# CbiX notebook: an antibody Fv on a mixed helix-and-loop site

The most distinctive residue of this site is an arginine on a β-strand, the only strand residue in a patch otherwise built from helices and loops. Its positive charge invites an acidic partner. Around it lie small alanines, a glycine, two neighbouring histidines and several acidic side chains, so a binder has to offer charge, polarity and greasy surface in the right places.

The target is the bacterial cobalamin biosynthesis protein CbiX, possibly one domain of it. The binder is an antibody Fv. Nothing here has been tested at the bench: structures and effects on binding alike are computed by a model.

Target sequence: MQAAGLSHPRVALVDHGTPAEVVNRVRNAVADQLAVLLQTEVAAVAACSMERREGIEYDFNEPLLERVAQLDGWAAADVVVALFFLLPGRHAGAGGDVAEICDGLIAQHTLRSAVRTPLLGEHPRLIDILADRLRAALDSSVEQA

Starting Fv, heavy then light chain: VH: QVQLQQSGPELVRPGASVKMSCKASGYTFTDYYMHWVKQRPGQALEWIGMIVPGNDPETLNQKFRGKATLNVDKSSNTAYMQLSSLTSEDSAVYYCARLTLQSAYWGQGTTLTVSS VL: DIQMTQSPASLSASVGETVTITCRASENVSIFLTWYQQKQGKSPQLLVYNRNNLYEGVPSRFSGSGSGTQFSLKINSLQPEDFGGYFCQHLLTNPNTFGGGTKLEVK

Modelled complex:
């Protein structure tokens, strides 16, 4: 997070939100892994969602990104918003829903700053990882044959 | 340990102002909102407002605009509340509290008595 | 403003009984409902946050439930130290309003 000009920021791992609890558990697992991995670089990692459906059965998406400043130690924080989205869409791009939420929190002095990461699909290493996985599967098929 | 130590009891005349304090320890003062709450005898708790320590504006319950003013001193980890134009309706115990979605810590309360 | 309606206002019970206190919000507050205990002459103490999470050190006989507009605090097998005041508070929007309270008295 030194590249964003921040020293020990908080990280909000933000997904879209989901009707499926099993999908939500992926968000939480990634946030937990990031917290361990980045423990000397960031002050905290929190899992949150951009939106949710109404109804008690969707409460597992909480907290929403708009509530992150009410977490322990997050008032007026410097936040890196880690986008857990593969590709841009209405929510993730410049002027999108995530940007709009962040701008509102800053304007209301709820957060001091919020810097969004690029999307997962925009990182060149994503293709390298997929290629490594493909090569491993191809090698396993040859060995068994 | 999180501790909120409030200033002592106040006995004041109607029309005066009073300033009470809440000294915080055991945590990073600038990372949390400080809330203020009023409790009259036999009545429910009333949320007065909150402030994050720094240059940020206070957020007040509309009922307390013009009555309460919230400030902080970051160098001493102390939050302040001033109540103006006091009446008998302002006689109450006043709490400071550090409230989040995940925890709550309360001061011991400051008793204010407004008496002619 | 979101209004919190707490019931009952007063409750008499004996040690060993199970009691339930309720809070109703005038608008959806999602999961952001907190329960406190307040003994006579003392400041509030946190019991439950986010409707059903027991705060550290709170005995397991306390439990919270609900979502949206209706929430409950249940106390199983009352102990002598459980008599006193109980309040709910929502933390969704400002002002973070409180319920009117419940006085739990020994019968």
């Amino acid at each position: 997070m030194q590249a964003a000009g921040l020293s020990h920021p908080r990280v909000a791992l933000v997904d879209h939100g989901t009707p499926a609890e099993v999908v939500n558990r992926v968000r939480n697992a990634v946030a937990d892994q990031l917290a361990v991995l980045l423990q000397t670089e960031v002050a905290a990692v929190a899992a949150c969602s951009m939106e949710r459906r109404e109804g008690i059965e969707y409460d597992f998406n909480e907290p929403l990104l708009e509530r992150v400043a009410q977490l322990d130690g997050w008032a007026a924080a410097d936040v890196v918003v880690a986008l857990f989205f593969l590709l841009p869409g209405r929510h993730a791009g410049a002027g999108g829903d995530v940007a709009e939420i962040c701008d509102g929190l800053i304007a209301q002095h709820t957060l001091r700053s919020a810097v969004r990461t690029p999307l997962l699909g925009e990182h060149p290493r994503l293709i390298d990882i997929l290629a490594d996985r493909l090569r491993a599967a191809l090698d396993s098929s040859v060995e068994q044959a | 340990q999180v501790q909120l130590q409030q200033s002592g009891p106040e006995l004041v005349r109607p029309g005066a102002s009073v300033k009470m304090s809440c000294k915080a320890s055991g945590y990073t003062f600038t990372d949390y909102y400080m809330h203020w709450v009023k409790q009259r005898p036999g009545q429910a708790l009333e949320w007065i407002g909150m402030i994050v320590p720094g240059n940020d504006p206070e957020t007040l319950n509309q009922k307390f605009r013009g009555k309460a003013t919230l400030n902080v001193d970051k160098s001493s980890n102390t939050a302040y509340m001033q109540l103006s134009s006091l009446t008998s309706e302002d006689s109450a115990v006043y709490y400071c509290a550090r409230l989040t979605l995940q925890s709550a810590y309360w001061g011991q309360g400051t008793t204010l008595t407004v008496s002619s | 403003d979101i209004q919190m309606t707490q019931s009952p206002a007063s409750l008499s019970a004996s040690v060993g009984e199970t009691v339930t206190i309720t809070c109703r919000a005038s608008e959806n507050v999602s999961i952001f409902l907190t329960w406190y205990q307040q003994k006579q002459g003392k400041s509030p103490q946190l019991l439950v946050y986010n409707r059903n999470n027991l705060y550290e050190g709170v005995p397991s006989r306390f439990s919270g439930s609900g979502s949206g507009t209706q929430f409950s605090l249940k106390i199983n097998s009352l102990q002598p130290e459980d008599f006193g005041g109980y309040f709910c508070q929502h933390l969704l929007t400002n002002p973070n309003t409180f319920g009117g309270g419940t006085k739990l008295e020994v019968k």

Numbering runs sequentially along each chain shown. Binder residues carry the prefix H: or L:, and target residues carry none.

In the starting model, H:D31 forms a salt bridge with R10, while H:Y32 and H:Y33 lie over G73 and A75. CDR-H3 works along L71 and D72. The light chain covers the more polar side, where L:R51 pairs with D59, L:S30 hydrogen-bonds to E62 and L:F32 rests on E62 and R67.

## CDR-H2, the CDR-H3 tip and CDR-L1

The first mutant carries H:N55L, in CDR-H2. It is more likely to bind, by the model, and becomes the parent. The asparagine makes no steady contact with the target, whereas the leucine rests against A76 and H109. A plausible reason is that a greasy side chain suits the alanine surface better than a polar amide with no partner.

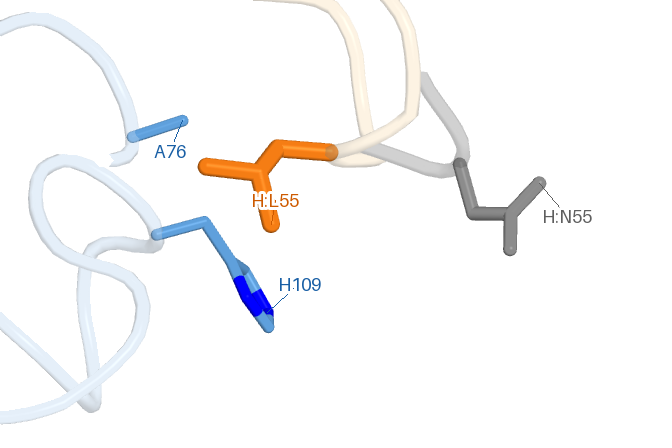
Close-up of H:N55L near A76 and H109, with the old side chain gray, the new one orange and the target's residues blue. Here and below, any dashes link polar atoms that lie close in one sampled model; the text counts only contacts that most of the models share.

The next mutant pairs H:Q102H in CDR-H3 with L:N28Q in CDR-L1. It is less likely to bind, by the model, and the parent stays. H:Q102 hydrogen-bonds to the backbone of D72 and lies against that residue; the histidine keeps only a loose touch on L71 and D72. L:28 grazes E54 with either side chain. The contacts point towards the lost hydrogen bond, though the pair is never separated.

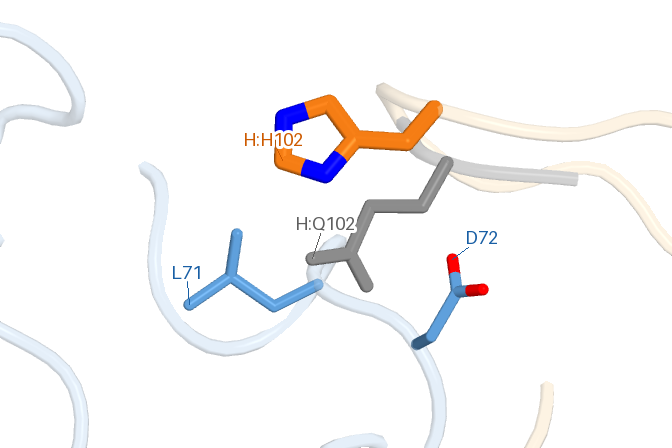
Close-up of H:Q102H near L71 and D72.

Another double mutant joins H:P57L in CDR-H2 to L:S30V in CDR-L1. By the model it is less likely to bind than the parent, so neither substitution is kept. H:L57 still sits against H109, as the proline does. L:S30 hydrogen-bonds to R52 and E62, and valine, which has no polar group on its side chain, only rests on E62. That loss may matter, but H:Y33 also loses its contact with T110, and the two substitutions cannot be told apart.

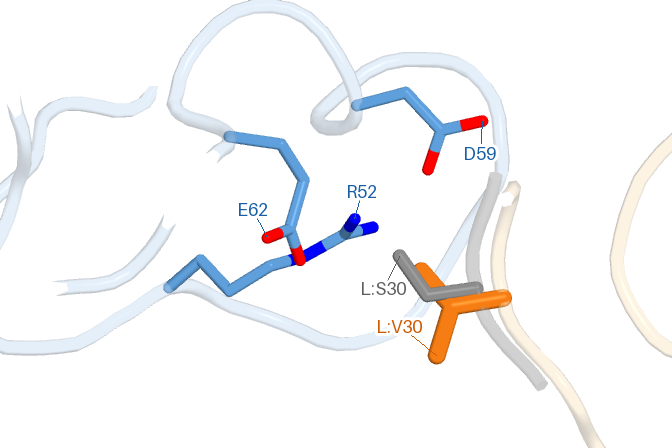
Close-up of L:S30V near R52, D59 and E62.

L:F32K is tried alone, in CDR-L1. The model makes it less likely to bind, and the parent is unchanged. The phenylalanine lies across E62, P63 and R67; the lysine forms a salt bridge with E62 and still touches R67. The new salt bridge evidently does not pay for the change in this prediction. One likely cost is placing a positive charge beside the positive R67. The neighbourhood shifts too, with L:S30 losing its hydrogen bonds to R52 and E62.

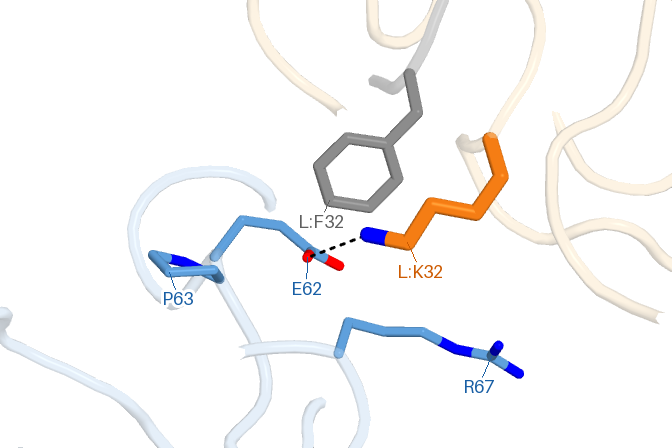
Close-up of L:F32K near E62, P63 and R67.

## CDR-H1 over the arginine and glycine, and the light chain opposite

In this mutant, H:D31E in CDR-H1 comes with L:T93L in CDR-L3. It is about as likely to bind as the parent, by the model, and is not carried forward. H:E31 keeps the salt bridge with R10, the contact with G73 and the backbone pairing with A75. L:L93 gains contact with Q70 and T110, where the threonine only grazes R67, but L:L92 loses its backbone hydrogen bond to R67. The preserved acid probably helps explain why so little changes.

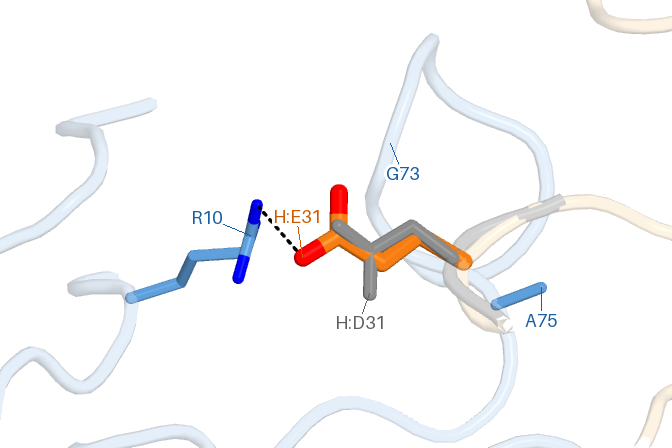
Close-up of H:D31E near R10, G73 and A75.

H:Y32L in CDR-H1 is combined with H:P57L in CDR-H2. This mutant is much less likely to bind, by the model, and the parent stands. In the parent, H:Y32 covers D72 and G73 while H:P57 meets H109. The model offers no trustworthy placement for the mutant, so its contacts cannot be read. Leucine lacks tyrosine's aromatic ring and hydroxyl, which may be part of the cause, but the pair leaves the blame unassigned.

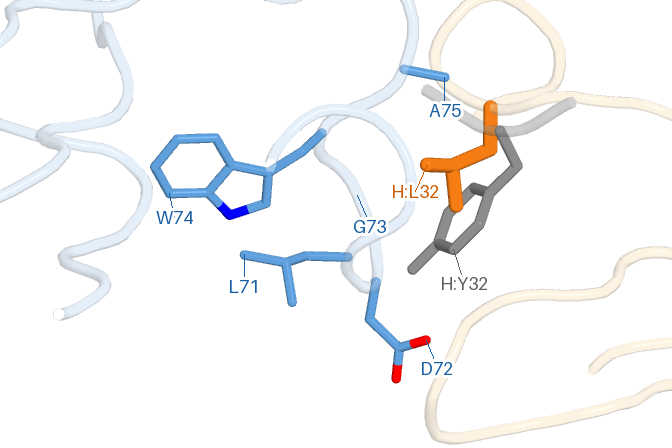
Close-up of H:Y32L laid onto the parent's pose, near L71, D72, G73, W74 and A75.

The following mutant has H:S103Y in CDR-H3 and L:I31K in CDR-L1. By the model it is much less likely to bind, and both substitutions are dropped. The parent's H:S103 hydrogen-bonds to D72, and its L:I31 lies against D59 and E62. Again the mutant has no dependable predicted pose. On charge alone, a lysine near two acids looks reasonable; tyrosine is far bulkier than serine and may not fit. Neither idea can be checked from this pair.

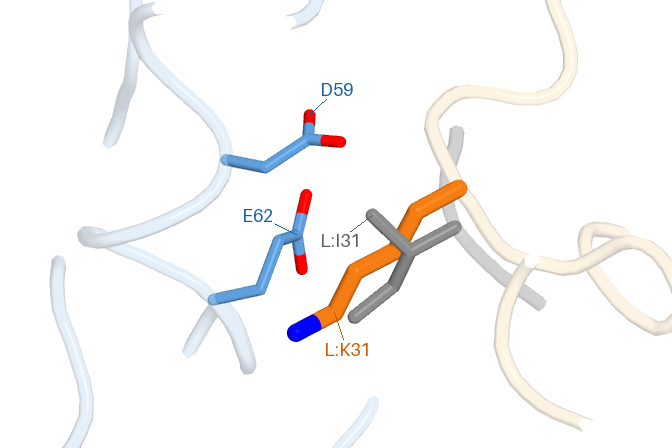
Close-up of L:I31K near D59 and E62.

L:F32M returns to CDR-L1 as a single substitution. The model sees no real difference in how likely it is to bind, and the parent keeps its phenylalanine. Methionine stays on R67 but gives up the contacts with E62 and P63. It remains uncharged and greasy, which may be enough at this position.

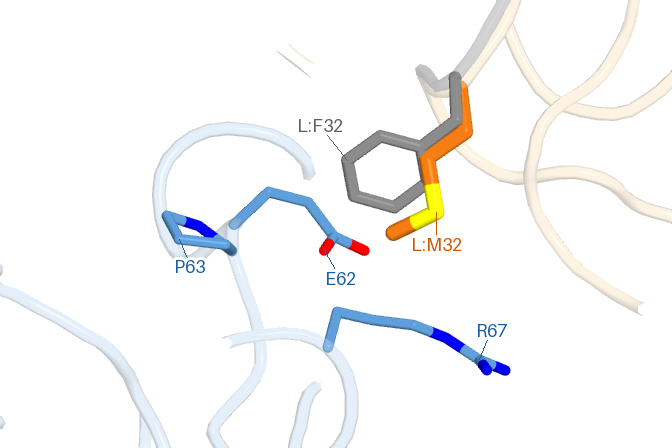
Close-up of L:F32M near E62, P63 and R67.

H:Y33F in CDR-H1 and H:P57H in CDR-H2 are made together. The mutant is more likely to bind, by the model, and both substitutions pass into the new parent. H:Y33 touches A75 and T110; the phenylalanine keeps these and adds A69 and Q70. H:H57 rests on H109, just as the proline does. Losing the polar hydroxyl may suit the alanines around H:F33, but the share owed to each substitution is unknown.

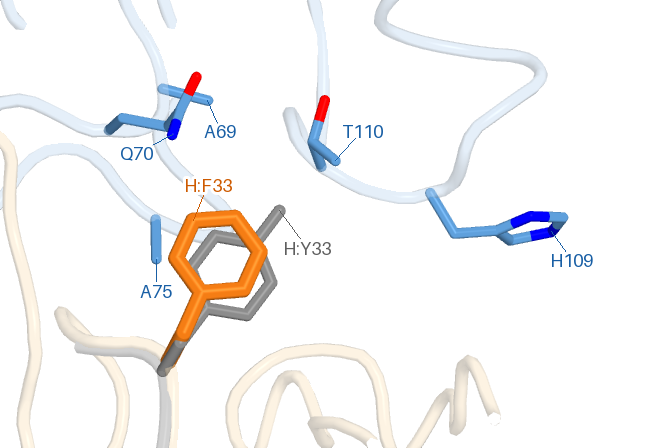
Close-up of H:Y33F near A69, Q70, A75, H109 and T110.

## CDR-H2 against A76, the CDR-H3 tip and the R67 corner

Next come H:V52D in CDR-H2 and L:L91I in CDR-L3. The result is less likely to bind, by the model, so the parent holds. H:D52 stays against A76 and gains a hydrogen bond to its backbone, while L:I91 keeps the backbone hydrogen bond to Q70. Elsewhere, H:F33 loses its contacts with A69 and Q70. A negative charge among alanines may cost more than its new bond returns, though the pair does not prove it.

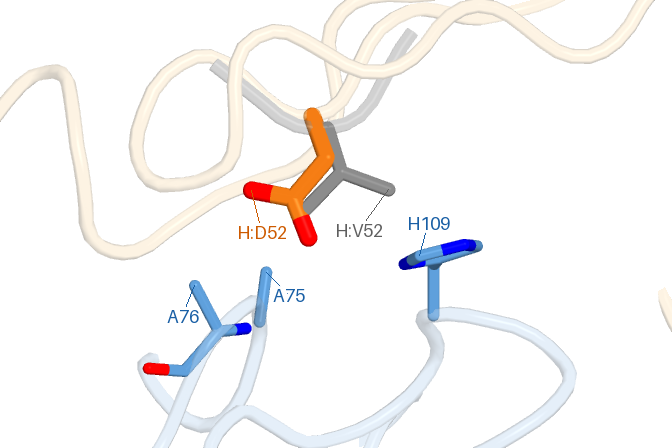
Close-up of H:V52D near A75, A76 and H109.

H:Y32H in CDR-H1 is joined by H:L101W in CDR-H3. The model rates this mutant less likely to bind, and neither substitution is kept. H:H32 holds G73 but lets go of D72. H:W101 keeps its backbone pairing with Q70 and spreads over P63, R67 and L71 as well. More contact at one position clearly does not rescue the mutant; the smaller ring at H:32 may contribute, but the two effects are not isolated.

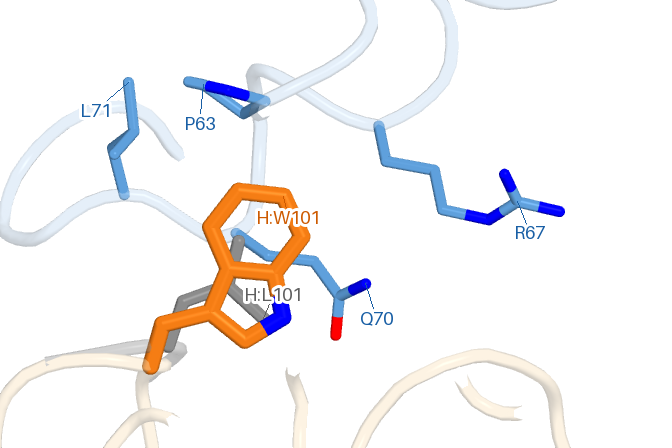
Close-up of H:L101W near P63, R67, Q70 and L71.

L:L92Y stands alone, in CDR-L3. It is neither more nor less likely to bind, by the model, and the parent remains. Leucine and tyrosine both lie against R67, and both positions of the chain make the same backbone hydrogen bond to it. Because that bond comes from the backbone, it is unsurprising that it survives the swap.

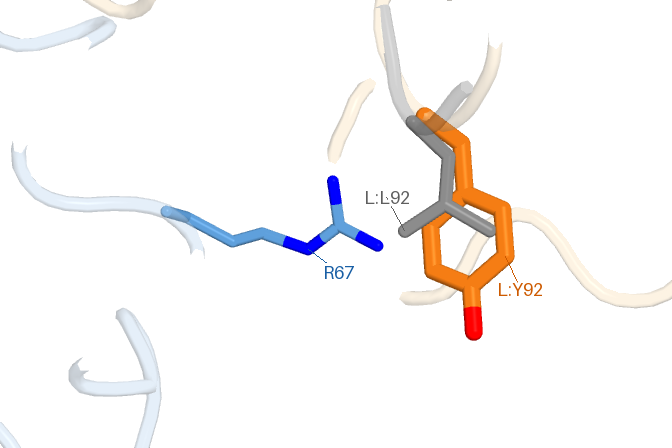
Close-up of L:L92Y near R67.

L:F32L is another single substitution in CDR-L1. By the model it is about as likely to bind as the parent, which stays in place. Leucine keeps R67 and loses E62 and P63. L:S30 also loses its hydrogen bonds to R52 and E62, as it does with lysine at L:32, yet here the prediction holds steady. That makes lysine's charge the likelier source of its penalty.

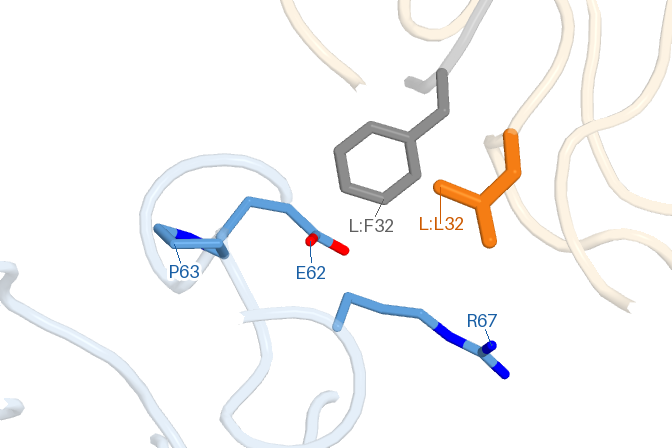
Close-up of L:F32L near E62, P63 and R67.

H:T30I in CDR-H1 is paired with H:V52T in CDR-H2. This mutant is more likely to bind, by the model, and both substitutions are carried forward. H:30 only grazes A75 and A76, before and after. H:T52 stays against A76 and adds a hydrogen bond to the backbone of H109. Threonine is small, neutral and able to hydrogen-bond, which may suit this spot, but H:T30I could also contribute.

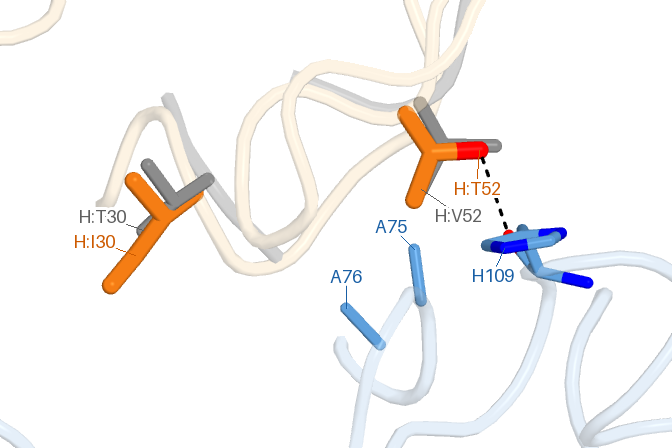
Close-up of H:V52T and H:T30I near A75, A76 and H109.

This mutant is the overall best. It carries H:T30I, H:Y33F, H:V52T, H:N55L and H:P57H, with the light chain unchanged, and is much more likely to bind than the starting Fv, by the model.

Final Fv, heavy then light chain: VH: QVQLQQSGPELVRPGASVKMSCKASGYTFIDYFMHWVKQRPGQALEWIGMITPGLDHETLNQKFRGKATLNVDKSSNTAYMQLSSLTSEDSAVYYCARLTLQSAYWGQGTTLTVSS VL: DIQMTQSPASLSASVGETVTITCRASENVSIFLTWYQQKQGKSPQLLVYNRNNLYEGVPSRFSGSGSGTQFSLKINSLQPEDFGGYFCQHLLTNPNTFGGGTKLEVK

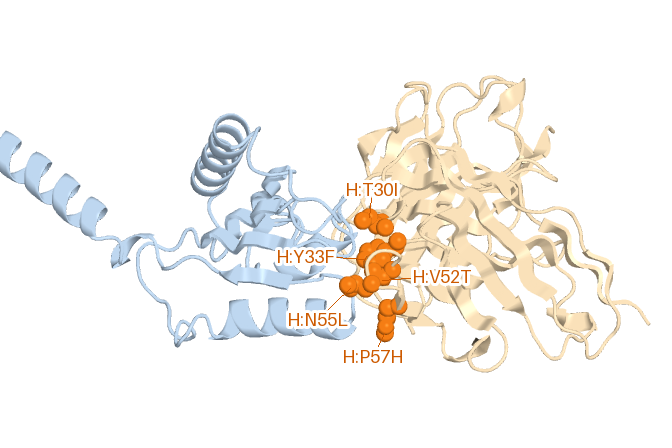
The whole final complex, with the target pale blue, the binder pale orange and the side chains that differ from the start shown as orange spheres.

## What this target wants from a binder

The predictions favor an acid at H:31 to face R10; aspartate and glutamate both keep that salt bridge. Beside it, they favor tyrosine at H:32, since leucine and histidine each appear in weaker mutants, though always with a partner. Phenylalanine at H:33 suits the alanine surface, with credit shared with H:P57H.

In CDR-H2, leucine at H:55 has the clearest support, because it is tested alone. A small, neutral, hydrogen-bonding threonine is favored at H:52, and aspartate is not, though both come in pairs. At H:57, histidine appears in a stronger mutant and leucine only in weaker ones, again never alone.

CDR-H3 is best left polar and compact around D72, with H:Q102 and H:S103 in place; bulk at H:101 or H:103 is a risk, not a settled fault. On the light chain, L:32 accepts phenylalanine, methionine or leucine, but lysine beside R67 is best avoided. L:92 accepts leucine or tyrosine. L:S30 and L:R51 offer polar and charged partners for E62 and D59, and keeping them is the cautious choice.